Scientist: The starting design is an antibody Fv against the N-terminal domain of the Schistosoma mansoni glutathione S-transferase class-mu 28 kDa isozyme.

Target: EHIKVIYFDGRGRAESIRMTLVAAGVDYEDERISFQDWPKIKPTIPGGRLPAVKVTDDHGHVKWMLESLAIARYMAKKHHMMG

Starting design: VH: QVQLVQSGAEVKKPGASVKVSCKASGYTFTSSVFHWVRQAPGQGLEWMGRIPYSSGDTKYAPRLQDRVTMTRDTSTSTVYMELSSLRSEDTAVYYCARFDFRPPIPAFYWGQGTTVTVSS VL: DVVMTQSPLSLPVTLGQPASISCKSSQSSEEGFVFSPVNWFQQRPGQSPRRLIYETSLRASGVPDRFSGSGSGTDFTLKISRVEAEDVGVYYCMQSRENSDTFGQGTRLEIK

Structure prediction before any mutation:
């Protein structure tokens, strides 16, 4: 499973997601987006908002997670119960 | 250079089973997922299911799950789809398709299709 | 059960003119915050399908840049900026979800 966290450069709304993954010992790719680049990136992000998490499973199936608090709670539950 | 070669056309009677094979050549593919998709005459594509080549952990379309079985033989680089209790409405072209996610741009290859005709 | 609904089902287009095909999912997500991408496939007369667009907006290898995809939530669109004769065929969206994949019913593109 490959996890990519995509967020505006700065520690704002993605912080809870990153801290949850670090605390669980889960590897992730960190992709920071500048406000200057956002207009080019926005059409590729489901829902057109950040932070977003892209999860690719071991079979190449992609899903996107939006809404920072829901993502953080989901990741904490999934990895805390497993680890 | 990736090719998917499917077994030949089949004519079956209602109530029988058919097993279609799909042999993959070219790049070897522990990271591939094989899909089966059918197309009745004059109709659209219907997803039947998928089988990850490495794990064999299948997912089937709910409408077919009681009648379809997908397997793979890693020694021959071949995947199989078997459909049982055939009906006339199962008459279709059956495609295998291979999703490779290892390349930087993921690839999706299709076999040539296998015509299965179910008639009395 | 996800249903993918395409419109239009039949799309006659004059050569050189743009074309647009809509695909709508009956559900926006598998869970309230989980969203799954859409692929677009082209099936020319008498041929197997081929993929044009993956991950909603990215072109597959060898696909001309006149094809583009976009979408979010439940609404997805395939656009052809200038239709060519070789574009005749049926176009399908497909959404991949954790337990199943679902095709739309297809859009037949024809030259007027």
């Amino acid at each position: 499973e490959h996890i990519k966290v995509i967020y505006f450069d700065g520690r704002g709304r993605a912080e809870s997601i990153r801290m949850t993954l670090v605390a669980a010992g889960v590897d992730y790719e960190d992709e920071r987006i500048s406000f200057q680049d956002w207009p080019k990136i926005k059409p590729t992000i489901p829902g057109g908002r950040l932070p977003a998490v892209k999860v690719t499973d071991d079979h190449g199936h992609v899903k996107w997670m939006l809404e920072s608090l829901a993502i953080a709670r989901y990741m904490a539950k999934k990895h805390h119960m497993m680890g | 250079q990736v090719q998917l070669v499917q077994s030949g056309a089949e004519v079956k009677k209602p109530g029988a089973s058919v097993k279609v094979s799909c042999k993959a050549s070219g790049y070897t593919f522990t990271s591939s997922v094989f899909h089966w998709v059918r197309q009745a005459p004059g109709q659209g594509l219907e997803w039947m299911g998928r089988i990850p080549y490495s794990s064999g952990d299948t997912k089937y379309a709910p409408r077919l799950q009681d009648r379809v079985t997908m397997t793979r033989d890693t020694s021959t680089s071949t995947v199989y789809m078997e459909l049982s209790s055939l009906r006339s409405e199962d008459t279709a072209v059956y495609y295998c398709a291979r999703f490779d996610f290892r390349p930087p741009i993921p690839a999706f290859y299709w076999g040539q299709g296998t015509t299965v005709t179910v008639s009395s | 059960d996800v249903v993918m609904t395409q419109s239009p089902l039949s799309l006659p287009v004059t050569l050189g003119q743009p074309a647009s095909i809509s695909c709508k999912s009956s559900q926006s997500s598998e869970e309230g915050f989980v969203f799954s991408p859409v692929n677009w496939f082209q099936q020319r007369p008498g041929q197997s399908p081929r993929r044009l667009i993956y991950e909603t907006s990215l072109r597959a290898s060898g696909v001309p840049d006149r094809f583009s995809g976009s979408g979010s939530g439940t609404d997805f669109t395939l656009k052809i900026s200038r239709v060519e004769a070789e574009d005749v065929g049926v176009y399908y969206c497909m959404q991949s979800r954790e337990n199943s994949d679902t095709f739309g019913q297809g859009t037949r593109l024809e030259i007027k």

How does it sit?

Colleague: The structures and outcomes here are all computed from predicted interfaces, not measured. Numbering is sequential along each chain; HC and LC mark the binder's heavy and light chains, and unmarked residues are the target's.

HC Val33, Pro52, Phe99 and Phe101 surround the target's turn from Asp58 to Gly60. LC CDR1 follows the stretch from Val62 to Leu66, making backbone hydrogen bonds with Trp64 and Leu66. LC Glu55 forms a salt bridge with Lys54, and LC CDR3 meets His61.

Scientist: Round 1 changes LC Phe33 to Tyr and LC Val34 to Arg. The originals touch Met65, plus Ala70 and Lys63 respectively. What happens?

Colleague: The pair is predicted to be probably deleterious, so the start remains the running best. No reliable pose emerges, though arginine near Lys63 might be repelled.

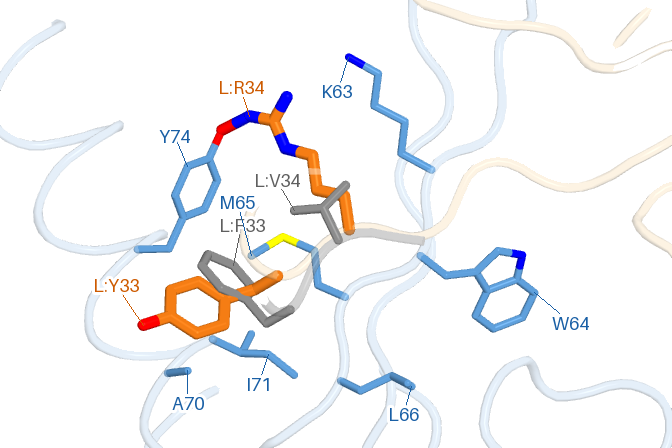
LC Phe33 to Tyr and LC Val34 to Arg near Lys63, Met65 and Ala70, with old side chains gray, new ones orange and target residues blue. Throughout, dashed lines are the polar contacts of just the one model drawn; the text goes by what most predictions agree on, which may be fewer bonds.

Scientist: What about LC Val34 to Ile with LC Phe35 to Tyr, where the phenylalanine lies against Pro46 and Leu66?

Colleague: They are expected to hurt, with some doubt. The pose is too uncertain to show why.

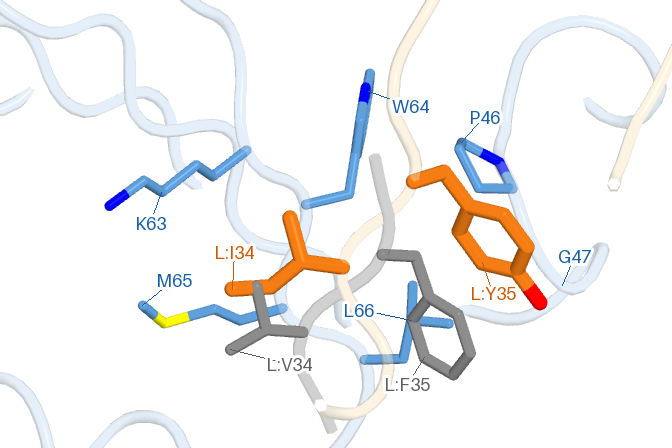
LC Phe35 to Tyr and LC Val34 to Ile near Pro46, Lys63 and Leu66.

Scientist: Round 3 makes HC Val33 to Thr, against His59, and LC Pro37 to Glu, against Val62.

Colleague: This is predicted to be beneficial and becomes the running best. The threonine keeps the packing and hydrogen-bonds to the His59 backbone, while the glutamate bonds to Trp64. Either new bond could contribute.

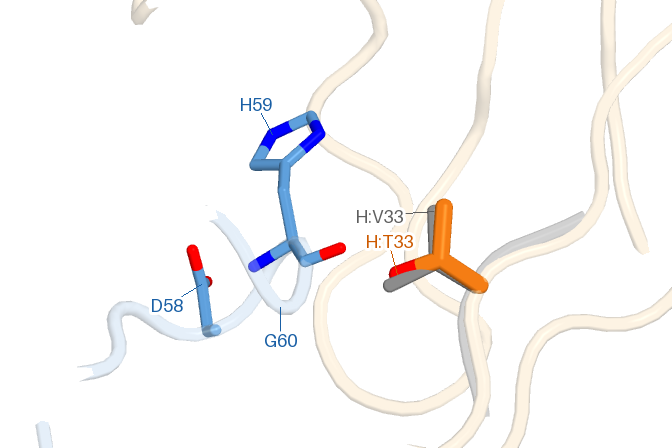
HC Val33 to Thr beside His59, with the old binder laid onto the new pose.

Scientist: Now LC Phe33 to Gln, LC Phe35 to Met and LC Glu55 to Ile? The first grazes Trp64, the second covers Pro46, Trp64 and Leu66, and the third pairs with Lys54.

Colleague: Those are expected to hurt badly, and the binder cannot be placed reliably. Removing two rings and a salt bridge together may leave too little anchorage.

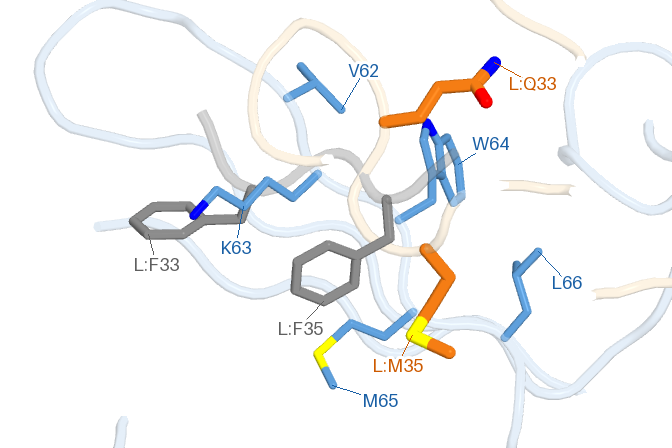
LC Phe35 to Met and LC Phe33 to Gln near Trp64 and Leu66, with the old binder laid onto the new pose.

Scientist: Round 5 tries HC Thr33 to Asn, at the His59 backbone bond, and LC Ser57 to Thr, at the edge of Pro43 and Thr44.

Colleague: The combination is predicted to be deleterious. Both positions keep their contacts, but HC Arg50 shifts from His59 to His61 and HC Ser55 loses a bond to Asp58, so the cost may be indirect.

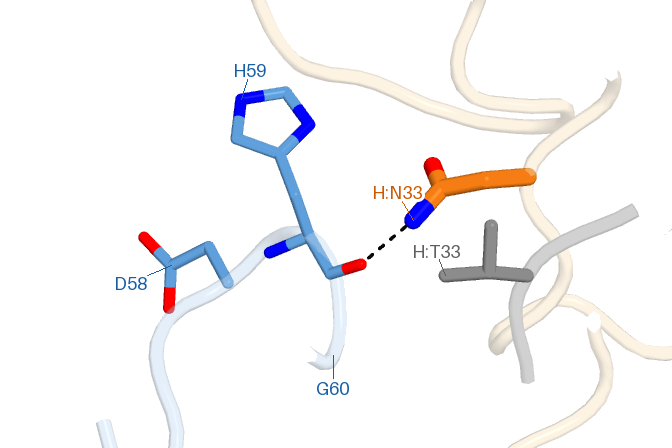
HC Thr33 to Asn beside Asp58, His59 and Gly60.

Scientist: And HC Pro52 to Ala with LC Val34 to Glu, where the originals rest on His59 and Lys63 respectively?

Colleague: That is predicted to be neutral, so neither is kept. Alanine still reaches His59, and glutamate bonds to His61, perhaps offsetting the lost Lys63 packing.

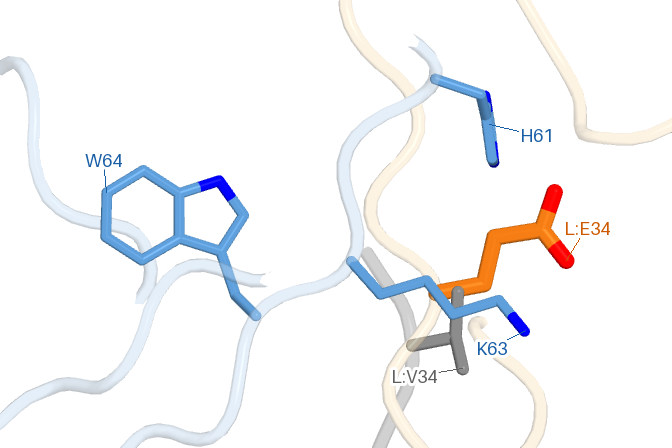
LC Val34 to Glu near His61 and Lys63.

Scientist: Round 7 combines LC Val34 to Ile, LC Ser36 to Tyr and LC Ser96 to Met. The valine touches Lys63, the first serine has no steady partner, and the second brushes His61.

Colleague: Together they are expected to help, and all join the running best. Isoleucine reaches Tyr74 as well as Lys63, tyrosine lies against His61 and Lys63, and methionine's backbone bonds to His61. LC Phe33 also gains Ile71 packing and a backbone bond with Leu66. Larger side chains plausibly fill unused space, though none can be credited alone.

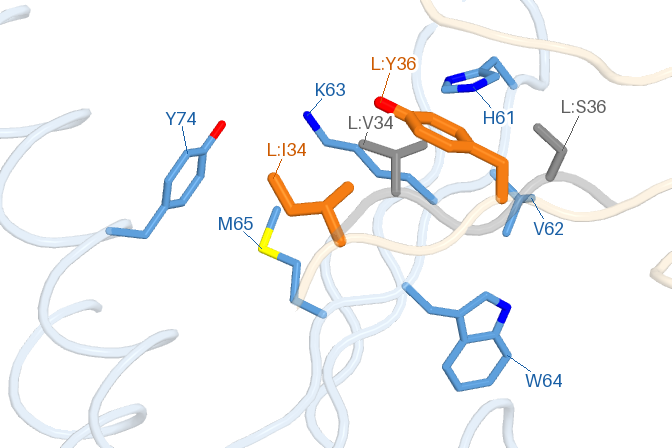
LC Val34 to Ile and LC Ser36 to Tyr near His61, Lys63 and Tyr74.

Scientist: Next come HC Lys59 to Asn, LC Glu55 to Asp and LC Glu98 to Gln. The lysine skims His59; the glutamates pair with Lys54 and Lys63 respectively.

Colleague: This set is predicted to be deleterious. Aspartate keeps its salt bridge, but glutamine cannot, and LC Glu37 leaves Trp64. Either loss could be responsible.

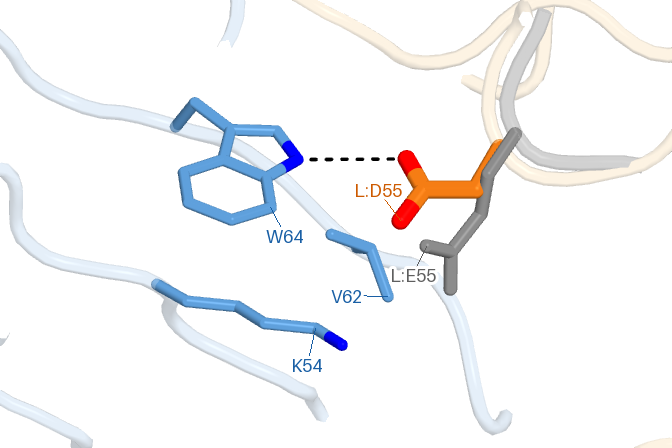
LC Glu55 to Asp near Lys54 and Trp64.

Scientist: Round 9 returns LC Glu37 to Pro, removing a hydrogen bond to Trp64, and changes LC Ser57 to Val, where serine just reaches Pro43.

Colleague: The pair is predicted to be beneficial and is carried forward. Proline sits against Val62 and Trp64, and valine against Thr44. Added nonpolar contact may outweigh the lost bond.

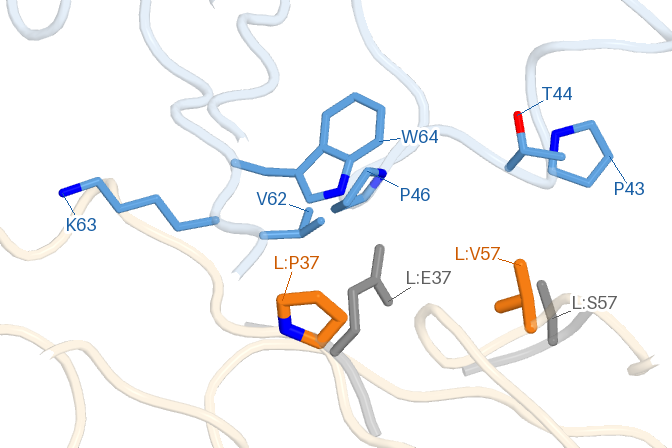
LC Glu37 to Pro and LC Ser57 to Val near Thr44, Val62 and Trp64.

Scientist: What of LC Glu31 to Phe, LC Ile34 to Trp and LC Phe35 to Trp? The first two touch Tyr74, the third Pro46 and Trp64.

Colleague: They are expected to hurt slightly. LC Trp34 spreads across more surface, but LC Phe31 finds no steady partner, and LC Phe33 loses Ile71, Tyr74 and its Leu66 bond. The bulk may displace the loop.

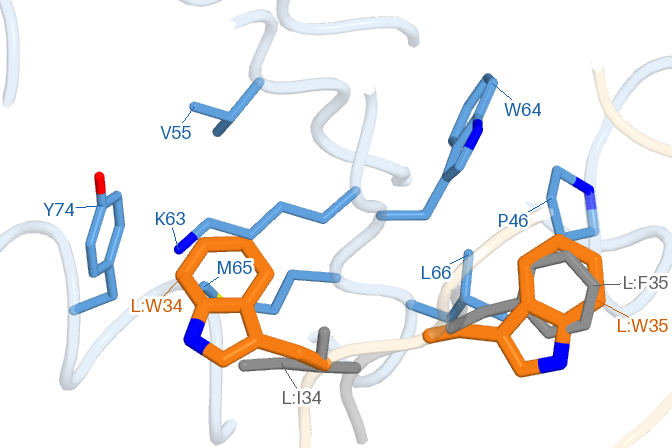
LC Ile34 to Trp and LC Phe35 to Trp near Pro46, Trp64 and Tyr74.

Scientist: Round 11 makes HC Phe99 to Asn, over Gly60, and LC Val57 to His, on Thr44.

Colleague: That is predicted to be deleterious. Histidine adds a bond to the Thr44 backbone, but asparagine scarcely reaches Gly60. A broad ring probably covers glycine's exposed backbone better.

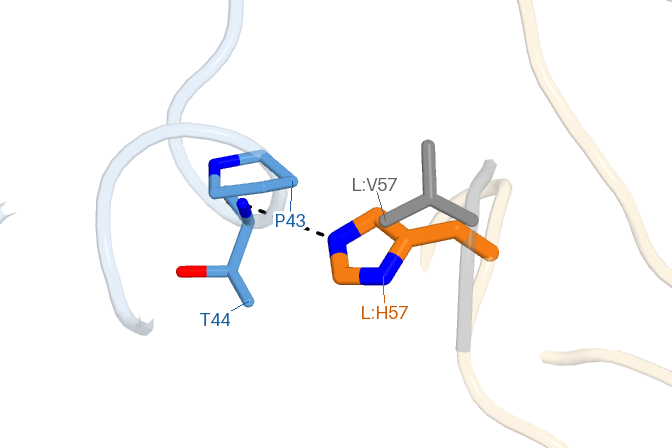
LC Val57 to His beside Pro43 and Thr44.

Scientist: How about HC Thr33 to Gln at His59, LC Pro37 to Trp at Val62 and Trp64, and LC Glu55 to Trp at Lys54?

Colleague: These are predicted to be strongly deleterious. Without a trustworthy pose, crowding and loss of the salt bridge are only guesses.

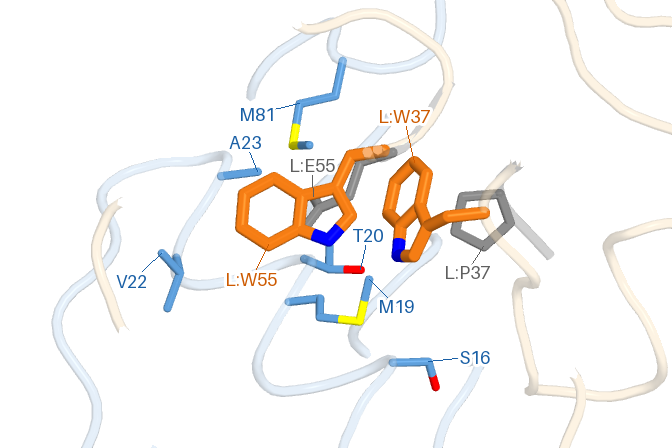
LC Pro37 to Trp and LC Glu55 to Trp with Met19, Thr20 and Ala23, the old binder laid onto the new pose.

Scientist: Round 13 changes LC Met96 to Asn and LC Arg97 to Leu. Methionine presses on His61, which arginine only brushes.

Colleague: The mutations are expected to hurt. Both backbones bond to His61, but methionine's packing disappears, as do the His59 bonds from HC Thr33 and HC Arg50. Those losses probably matter more.

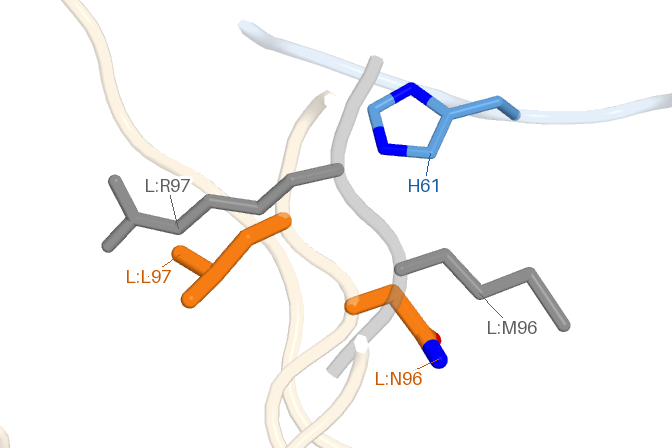
LC Met96 to Asn and LC Arg97 to Leu beside His61.

Scientist: And HC Phe101 to Tyr, LC Phe33 to Leu and LC Met96 to Leu? The first covers Asp58 through Gly60, the second Met65, Glu67, Ala70, Ile71 and Tyr74, and the third His61.

Colleague: This round is predicted to be deleterious. LC Leu33 packs against Ala70 alone, LC Leu96 lacks the His61 bond, and HC Tyr101 trades Asp58 for Thr56. Reduced helix coverage is one plausible cause.

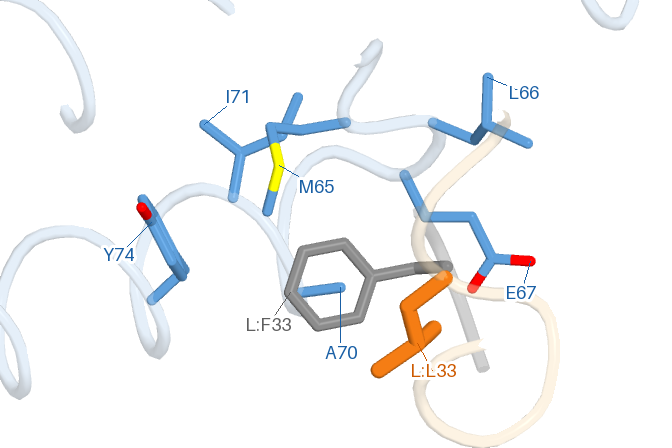
LC Phe33 to Leu near Ala70, Ile71 and Tyr74.

Scientist: Round 15 pairs HC Phe101 to Glu, on that same turn, with LC Leu58 to His, on Thr44.

Colleague: The result is predicted to be neutral, leaving the running best unchanged. Glutamate only skims Gly60 and Val62, histidine retains Thr44, and HC Lys59 gains His59 packing. That phenylalanine may be dispensable.

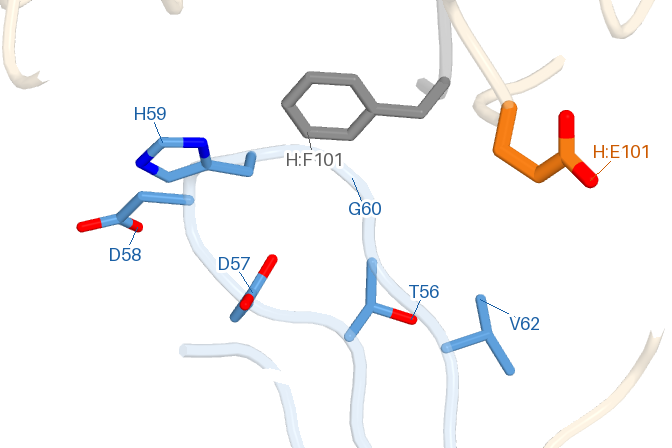
HC Phe101 to Glu near Asp58, Gly60 and Val62.

Scientist: What about HC Arg50 to Leu and LC Phe35 to Leu? Arginine bonds to His59; phenylalanine lies on Pro46 and Trp64.

Colleague: They are expected neither to help nor to hurt, and are dropped. HC Leu50 still touches His59, and LC Leu35 keeps Pro46 and the backbone bond with Trp64, which may suffice.

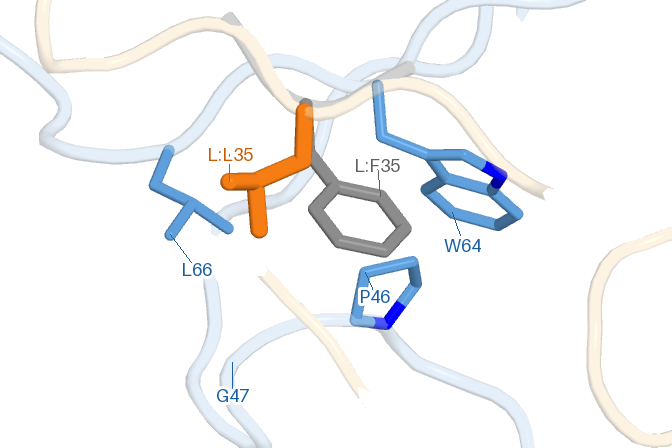
LC Phe35 to Leu near Pro46, Trp64 and Leu66.

Scientist: Round 17 makes HC Asp57 to Ala, where the backbone bonds to His59, and LC Phe33 to Tyr, against the Ala70 helix.

Colleague: This is predicted to be neutral and is not adopted. The backbone bond survives, and tyrosine still covers Glu67, Ala70 and Tyr74, so its hydroxyl seems tolerated here.

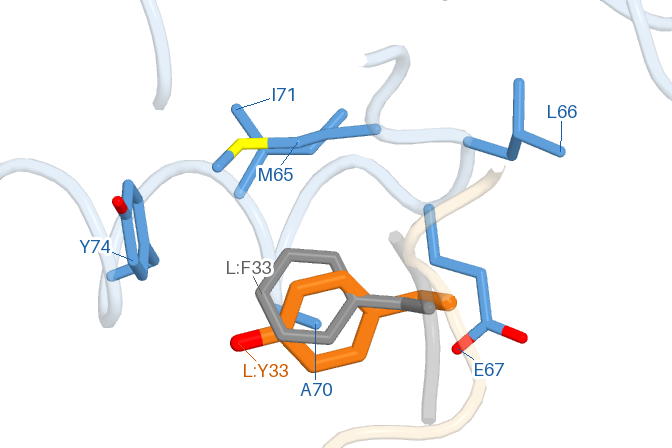
LC Phe33 to Tyr near Glu67, Ala70 and Tyr74.

Scientist: Which design is best overall?

Colleague: The one from round 9, predicted to be far better than the start, with moderate confidence in its interface. It carries HC Val33 to Thr and, on LC, Val34 to Ile, Ser36 to Tyr, Ser57 to Val and Ser96 to Met.

Its sequence: VH: QVQLVQSGAEVKKPGASVKVSCKASGYTFTSSTFHWVRQAPGQGLEWMGRIPYSSGDTKYAPRLQDRVTMTRDTSTSTVYMELSSLRSEDTAVYYCARFDFRPPIPAFYWGQGTTVTVSS VL: DVVMTQSPLSLPVTLGQPASISCKSSQSSEEGFIFYPVNWFQQRPGQSPRRLIYETVLRASGVPDRFSGSGSGTDFTLKISRVEAEDVGVYYCMQMRENSDTFGQGTRLEIK

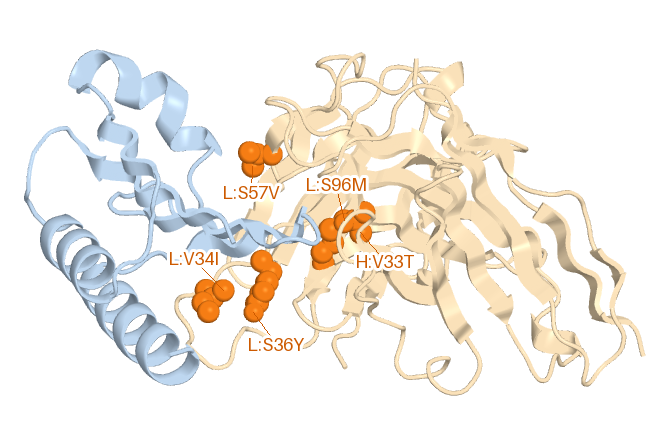
The whole final complex, target pale blue and binder pale orange, with side chains that differ from the start as orange spheres.

Scientist: So what does this target want?

Colleague: Mutations came in groups, so individual preferences are inferred. The predictions favor an LC CDR1 that pairs with the target's backbone while packing around it: an aromatic at LC 33 against the helix, moderate hydrophobic bulk at LC 34 and 35, tyrosine at LC 36 over His61 and Lys63, and proline at LC 37. They also favor HC Thr33 bonding to His59, HC Phe99 over Gly60, LC Met96 on His61, LC Val57 on Thr44, and acids at LC 55 and 98 facing Lys54 and Lys63.

HC 50, 52, 57 and 101 look more forgiving. The predictions disfavor adding several bulky rings at once, removing the salt bridges, or putting small polar residues at HC 99 and LC 96.